Designing a nanobody against glutaredoxin 2

The surface in question on glutaredoxin 2, from Gammaproteobacteria, centers on a stretch of strand and the loops at its ends, and extends over nearby helices and another loop. It mixes hydrophobic and aromatic side chains with charged ones. The binder that covers it is a nanobody of 121 residues.

Target sequence: MKPAVTLYHRDGCHLCERMLHELCSLRDELGFEIREVDIDEDPALRQRFHAKIPVLAVGEEILCCHFLDERGLRLELAGD

Starting nanobody: EVQLLESGGGEVQPGGSLRLSCAASGFTISTYFMSWYRQAPGKQREWVSTIQVSGSTYYAESVKGRFTISRDNAKNTLYLQMSSLRAEDTAVYYCAAFSPTVYDYDGGDYWGQGTLVTVKP

Computed backbone of the complex, before any changes:
């Protein structure tokens, strides 16, 4: 079963587009699925994340905000 | 309770250096996203630097090569070493901690009160 990473994002967010592009370039090497969640569709997520997007999480644990932490992603996915 | 207490601000000449400190209590800084932000008079607060939980560091383009973020986990303290300071670096600098959990049952994001850095000729 492939692990999933969740990208919390918003329309018009340039850093979000950059992070998604970086995730796509790593996907085949690291073997994960990308879930995209638009924070504007959930008032709780908007309140939690509007100042922090993009937010990348694995399950309920946030891995990084604003910029992709590739080292952290590799460590989190290690052993799969 | 969670507290972030900044110190080390002051007046400095252009080209000078300062080290800001942010002493944290009520949580372990190595498990949070620790950041520095700054706010110049009349401007919006802007991101300066972040140290990720993994230890990876990131900087705004305007400070890259001049500022270094670090942490001392034994002292539970975040640092910002600033060098080659310029007039545009004048601002109140804030320490911030962002929760590593999508669902924030244990608290929210935390901010310090700020420490003023003034770069004057």
């Amino acid at each position: 079963m492939k692990p999933a990473v969740t990208l919390y994002h918003r329309d018009g967010c340039h850093l979000c587009e950059r992070m998604l592009h970086e995730l796509c370039s790593l996907r085949d090497e690291l073997g994960f699925e990308i879930r995209e969640v638009d924070i504007d569709e959930d008032p709780a997520l908007r309140q939690r994340f509007h100042a922090k997007i993009p937010v990348l999480a694995v399950g309920e644990e946030i891995l990084c905000c604003h910029f992709l932490d590739e080292r952290g992603l590799r460590l989190e996915l290690a052993g799969d | 309770e969670v507290q972030l207490l900044e110190s080390g601000g002051g007046e400095v000449q252009p080209g000078g250096s300062l080290r800001l400190s942010c002493a944290a209590s009520g949580f372990t800084i190595s498990t949070y996203f620790m950041s520095w932000y700054r706010q110049a008079p009349g401007k919006q607060r802007e991101w300066v630097s972040t140290i990720q939980v993994s230890g990876s560091t990131y900087y705004a383009e305007s400070v890259k090569g001049r500022f270094t973020i670090s942490r001392d986990n034994a002292k539970n303290t975040l640092y910002l070493q600033m060098s080659s300071l310029r007039a545009e670096d004048t601002a109140v600098y804030y320490c911030a901690a962002f929760s590593p959990t999508v669902y924030d049952y244990d608290g929210g994001d935390y901010w310090g009160q700020g420490t003023l850095v003034t770069v004057k000729p």

Residues are numbered sequentially along each chain, not by an antibody scheme. Every change is made to the nanobody, whose binding loops are CDR1, CDR2 and CDR3, and each variant is built from the running best and compared with it. However believable they seem, the structures and binding effects described here are computed, not measured.

1. Q: What does Y58V, a smaller side chain in CDR2, do to the starting design? A: It is predicted to stabilize the complex, and the variant becomes the running best. The starting nanobody cannot be placed reliably on the target, whereas V58 now rests against target F67. A compact hydrophobic group may fit beside that ring more easily than tyrosine does.

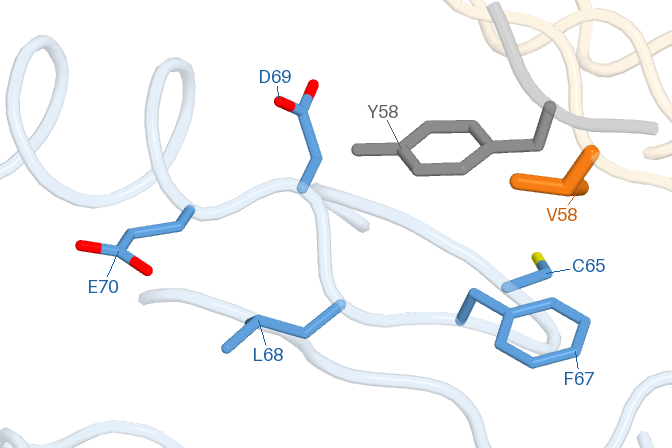
Y58V is shown near target C65, F67 and D69, with the old side chain gray, the new one orange and target residues blue. Only one of the repeated predictions is pictured each time, with dashes for its possible hydrogen bonds; only those that persist from model to model count as bonds in the text.

2. Q: What follows from S56P+S99R, a proline in CDR2 and an arginine in CDR3? A: The pair is expected to help, and both changes carry forward. Position 56 only grazes target D69, before and after. S99 has a backbone hydrogen bond to target R48, while R99 merely brushes target R48 and I62. These contacts do not explain the gain, and neither change can be credited alone.

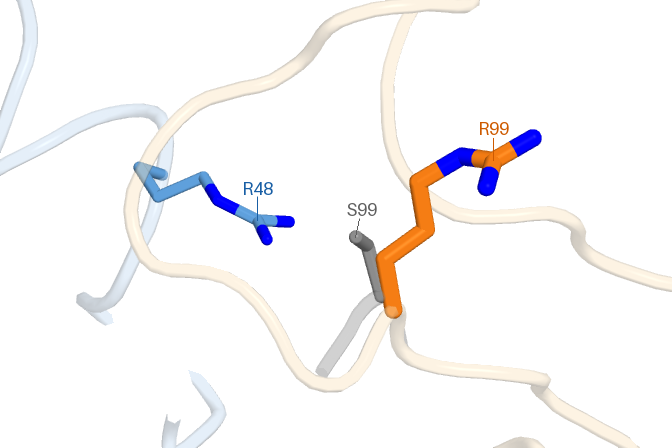
S99R is shown with target R48.

3. Q: How does CDR3 take P100A+V102Y? A: This variant is predicted to destabilize the complex greatly, and it is dropped. In the running best, P100 and V102 form backbone-to-backbone hydrogen bonds with target I62 and E60, respectively, and V102 nestles among target Y8, F49 and E60. The variant has no dependable binding arrangement. Tyrosine may be too large for the valine's space, though this pair alone cannot separate the two changes.

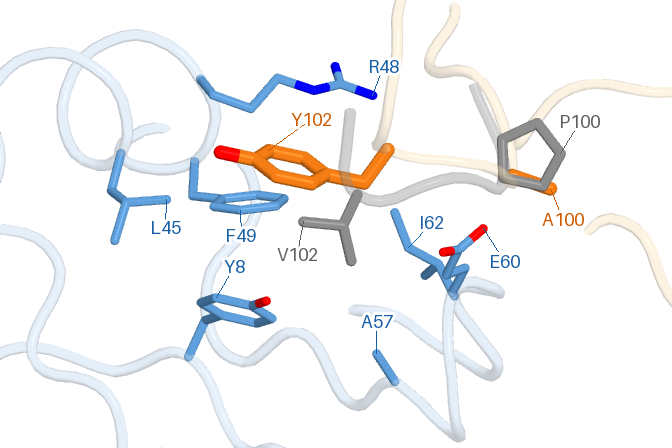
P100A+V102Y is shown with target Y8, F49, E60 and I62.

4. Q: What about F33Y+T101S, which adds a hydroxyl in CDR1 and removes a methyl in CDR3? A: It is expected to reduce affinity sharply, so the running best stands. F33 lies across target I62, L63, C64 and C65. Y33 hydrogen-bonds to the backbone of target I62 and L63 but leaves C65, while position 101 keeps its backbone bond to target R48. Burying a hydroxyl may cost more than the new bonds repay, although T101S could also contribute.

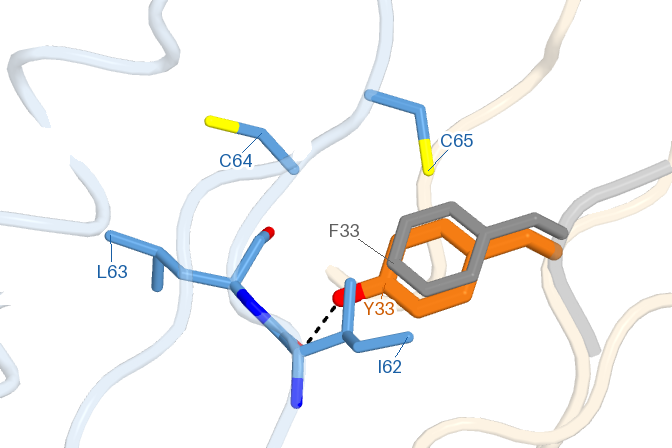
F33Y is shown with target I62, L63, C64 and C65.

5. Q: What happens with P100Y alone in CDR3? A: A large loss of affinity is predicted, and proline stays. Y100 keeps the backbone bond with target I62 and adds contact with target E61, but nanobody W47 and T50 lose their hydrogen bonds to target H66. The bulky ring may shift the whole nanobody, buying a local contact at the expense of distant ones.

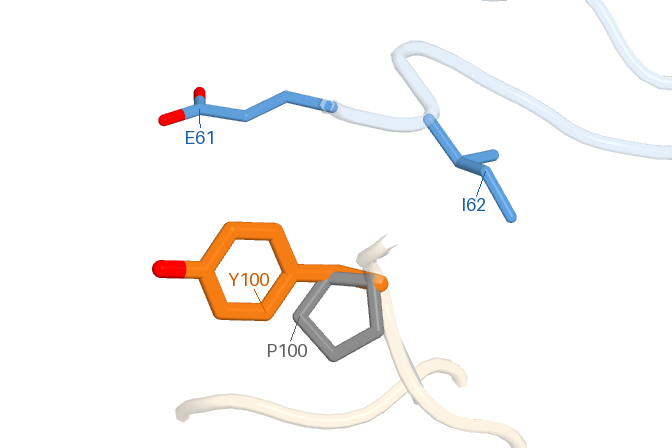
P100Y is shown beside target E61 and I62.

6. Q: Suppose two CDR3 side chains shrink, as in P100A+V102G? A: This is expected to hurt badly and is not kept. No reliable placement on the target emerges. Glycine has no side chain to replace the valine's contact with target Y8 and F49, and both changes could loosen the segment that pairs with the target's backbone.

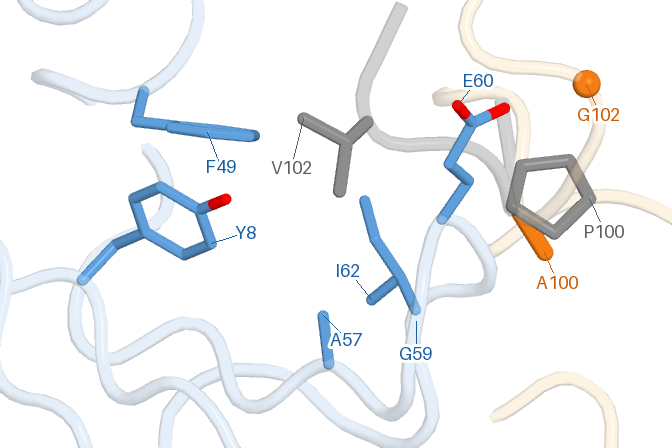
P100A+V102G is laid onto the earlier design's pose, near target Y8, F49, E60 and I62.

7. Q: How does Q52F+T101S fare, with its aromatic ring in CDR2? A: It is predicted to destabilize the complex severely, leaving the running best in place. Nanobody Q52 touches target C64 and hydrogen-bonds to the backbone of target C65 and F67. F52 contacts target C64, C65 and D69, but its ring cannot make those bonds. S101 retains a backbone bond to target R48 and Y103 gains one, yet nanobody Y37 leaves target A51, T50 loses its bond to target H66, and D109 loses its salt bridge to target R48. The missing amide is a plausible cause, though it is not isolated.

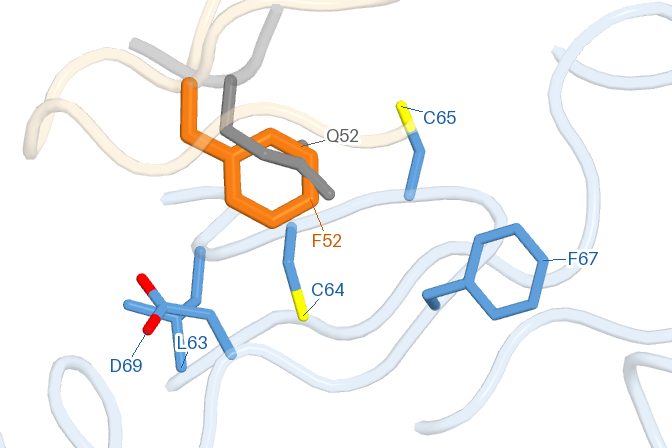
Q52F is shown with target C64, C65, F67 and D69.

8. Q: And Q52G+R99T, which shortens a side chain in both CDR2 and CDR3? A: Affinity is expected to fall steeply, and neither change is retained. The variant finds no convincing position on the target. R99 has only glancing contact with target R48 and I62, so the likelier cause is the loss of the glutamine's bonds to target C65 and F67.

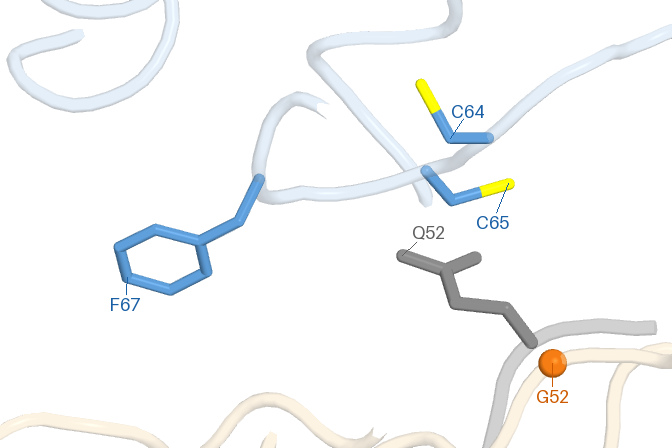
Q52G is laid onto the earlier design's pose, beside target C64, C65 and F67.

9. Q: What comes of enlarging side chains in those two loops with V58L+R99W? A: The pair is expected to hurt greatly and is set aside. V58 sits against target F67 and R99 lies at the fringe of target R48 and I62, but the variant's placement is too uncertain to assign new contacts. Crowding by either larger residue could be responsible.

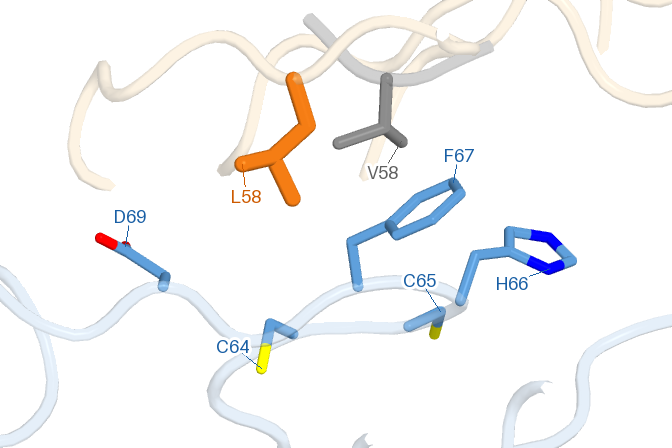
V58L is shown near target H66, F67 and D69.

10. Q: What does P100A do by itself? A: Predicted affinity is essentially unchanged, and the running best keeps proline. Alanine makes the same backbone-to-backbone bond with target I62, so the proline ring seems dispensable. This points to the changes at V102 as the main trouble in variants 3 and 6.

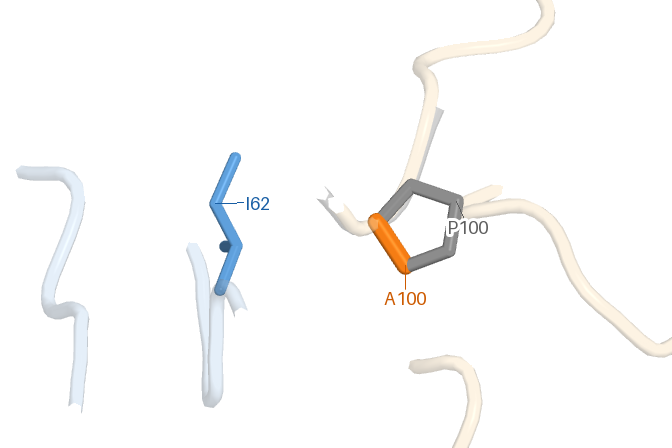
P100A is shown with target I62.

11. Q: How about exchanging rings in CDR2 and CDR3 with Y59H+Y103F? A: It is expected neither to help nor to hurt, and it is not adopted. Y59 only skims target F67, and H59 has no lasting target contact. F103 leans on target E60 just as Y103 does, suggesting that the hydroxyl adds little.

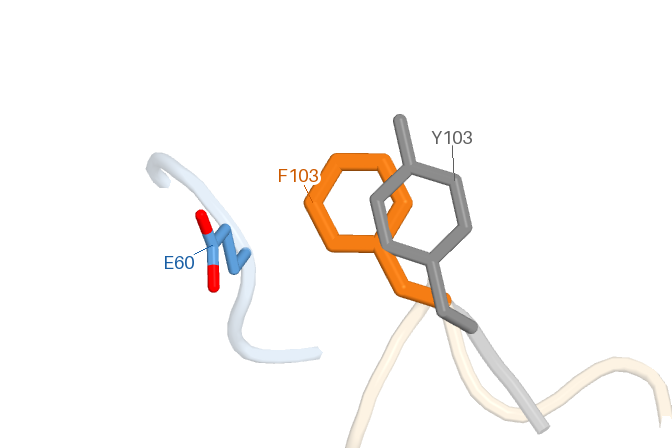
Y103F is shown beside target E60.

12. Q: What is the effect of R99K, one positive charge for another in CDR3? A: The complex is predicted to be about as stable as before, so arginine remains. Faint contacts with target R48 and I62 give way to a backbone hydrogen bond to R48. An added bond need not bring a net gain.

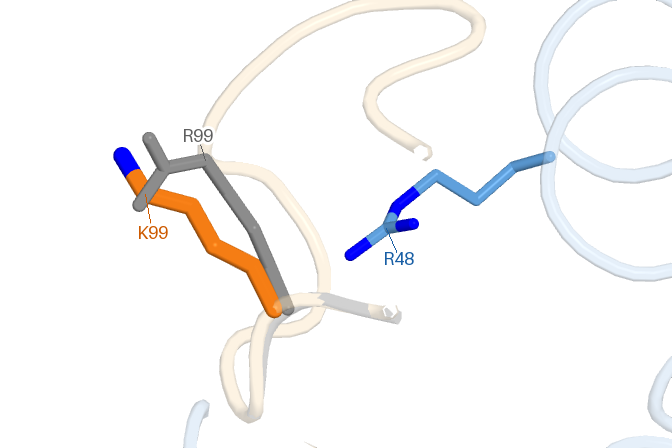
R99K is shown with target R48.

13. Q: Where does P56S+V58A lead, restoring serine and trimming valine in CDR2? A: It is expected to enhance affinity and becomes the running best. Where P56 scarcely reaches target D69, S56 hydrogen-bonds to it and also meets target F67, which A58 still touches. Nanobody Y37 gains a bond to target H66, and T50 settles against target H66 and F67. In exchange, Y37 no longer rests on target A51, W47 leaves target F67, and D109 loses its salt bridge to target R48. Small side chains may let CDR2 seat more closely, though the two contributions cannot be separated.

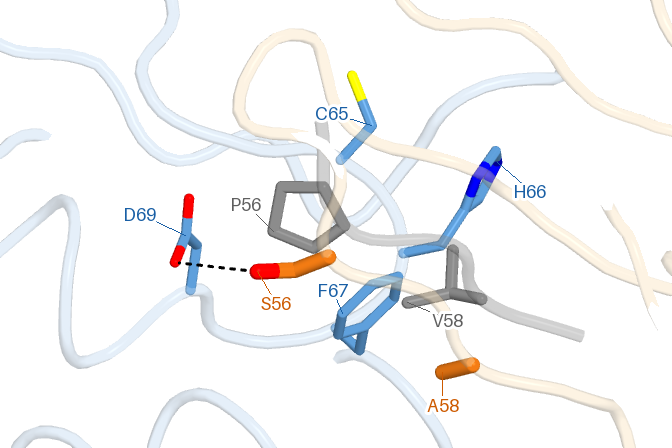
P56S+V58A is shown with target C65, H66, F67 and D69.

14. Q: What does Q52M+V102G do across CDR2 and CDR3? A: It is predicted to destabilize the complex greatly and is discarded. No trustworthy bound arrangement remains. Methionine cannot reproduce the glutamine's hydrogen bonds to target C65 and F67, and glycine gives up the valine's fit against target Y8, F49, E60 and I62. Either loss might suffice.

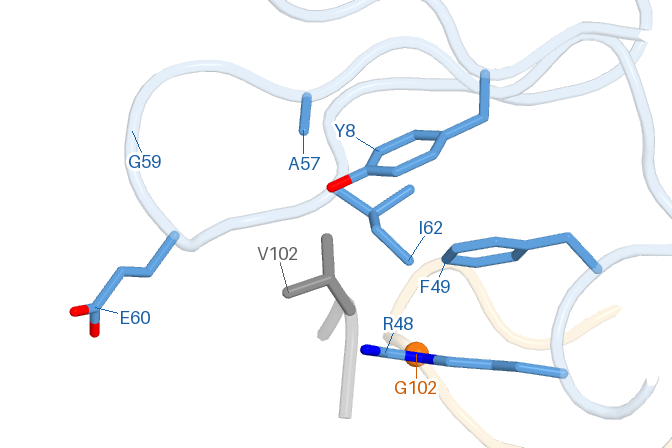
V102G is shown with target Y8, F49, E60 and I62.

15. Q: What if A58M puts a long, flexible side chain in CDR2? A: This change is expected to reduce affinity markedly, and alanine stays. M58 reaches target D69 as well as F67, nanobody W47 regains target F67, and R99 gains a backbone bond to target R48. However, Y37 and W47 lose their hydrogen bonds to target H66, and W47 leaves target L15. The extra bulk probably pushes the nanobody's framework out of position.

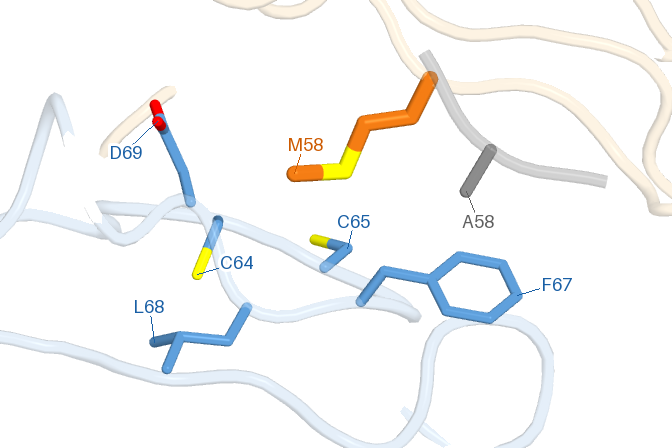
A58M is shown near target C65, F67 and D69.

16. Q: What results from R99T+V102D, which makes CDR3 more negative? A: The pair is expected to hurt, and the running best holds. T99 keeps a faint contact with target I62 but loses the arginine's with target K52. D102 forms a salt bridge with target R48 and keeps its contact and backbone pairing with target E60, yet abandons target Y8, F49 and I62. Nanobody Y103 and D104 also lose their contacts with target E60 and R48, respectively. A salt bridge appears to be poor compensation for the hydrophobic fit, though R99T may share the blame.

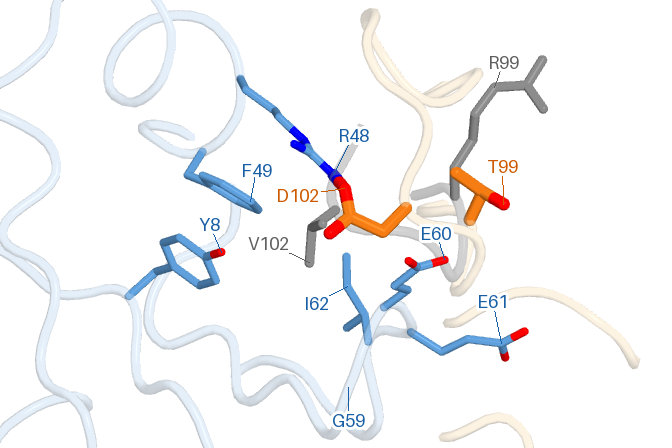
R99T+V102D is shown with target Y8, R48, F49, E60 and I62.

17. Q: How does F98W+T101L fare, with two larger hydrophobic residues in CDR3? A: Strong destabilization is predicted, and neither change is kept. F98 lies against target K52 and H66, whereas W98 contacts K52 and C65. L101, like the threonine, makes only marginal contacts. Nanobody Y37 loses its bond to target H66, and T50 no longer presses on target H66 and F67. The larger ring may disturb the fit around that histidine, but its effect is not isolated.

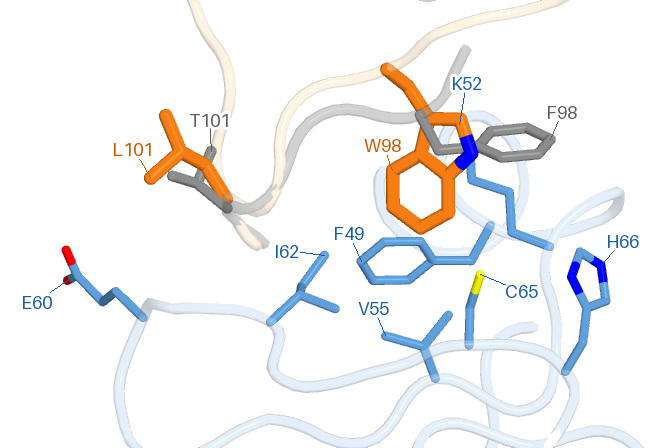
F98W+T101L is shown with target K52, E60, I62, C65 and H66.

The best design overall is variant 13, which differs from the start by Y58A+S99R, since position 56 returns to serine. It is predicted to bind far better than the starting nanobody, and its interface is modelled with confidence.

Final nanobody: EVQLLESGGGEVQPGGSLRLSCAASGFTISTYFMSWYRQAPGKQREWVSTIQVSGSTAYAESVKGRFTISRDNAKNTLYLQMSSLRAEDTAVYYCAAFRPTVYDYDGGDYWGQGTLVTVKP

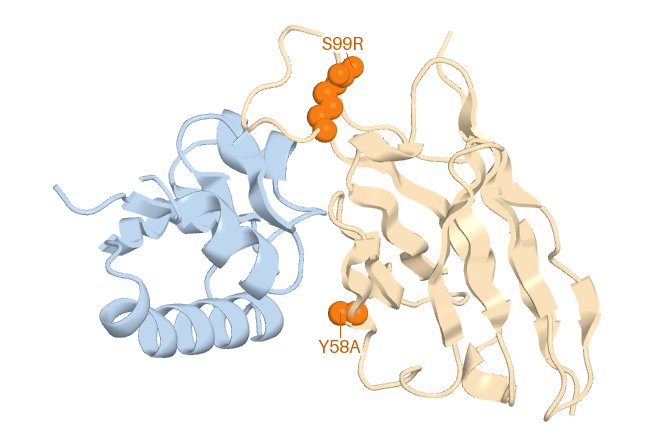
The whole final complex is shown with the target pale blue, the nanobody pale orange and the side chains of Y58A+S99R as orange spheres.

What, then, does this target want from a binder? In CDR3, the predictions favor backbone pairing from positions 100 and 102 to target I62 and E60. Proline or alanine serves at 100, and a compact hydrophobic valine at 102 fits against target Y8, F49 and I62. There is some freedom nearby, with arginine or lysine at 99 and, apparently, tyrosine or phenylalanine at 103.

Along target I62 to D69, the predictions favor the nanobody's F33 lying over the strand and its Q52 amide bonding to the backbone, although both are tested only in paired changes. They also favor a small residue at 58 beside target F67, together with a serine at 56 that bonds to target D69. Nanobody Y37, W47, T50 and F98 surround target H66, and lost bonds to that histidine repeatedly accompany large predicted losses.

The predictions argue against bulk at nanobody positions 58 and 100 and, less directly, against replacing V102, removing the amide at 52 or enlarging the rings at 33 and 98. They favor side chains that preserve the fit of the whole interface over those that add one local contact.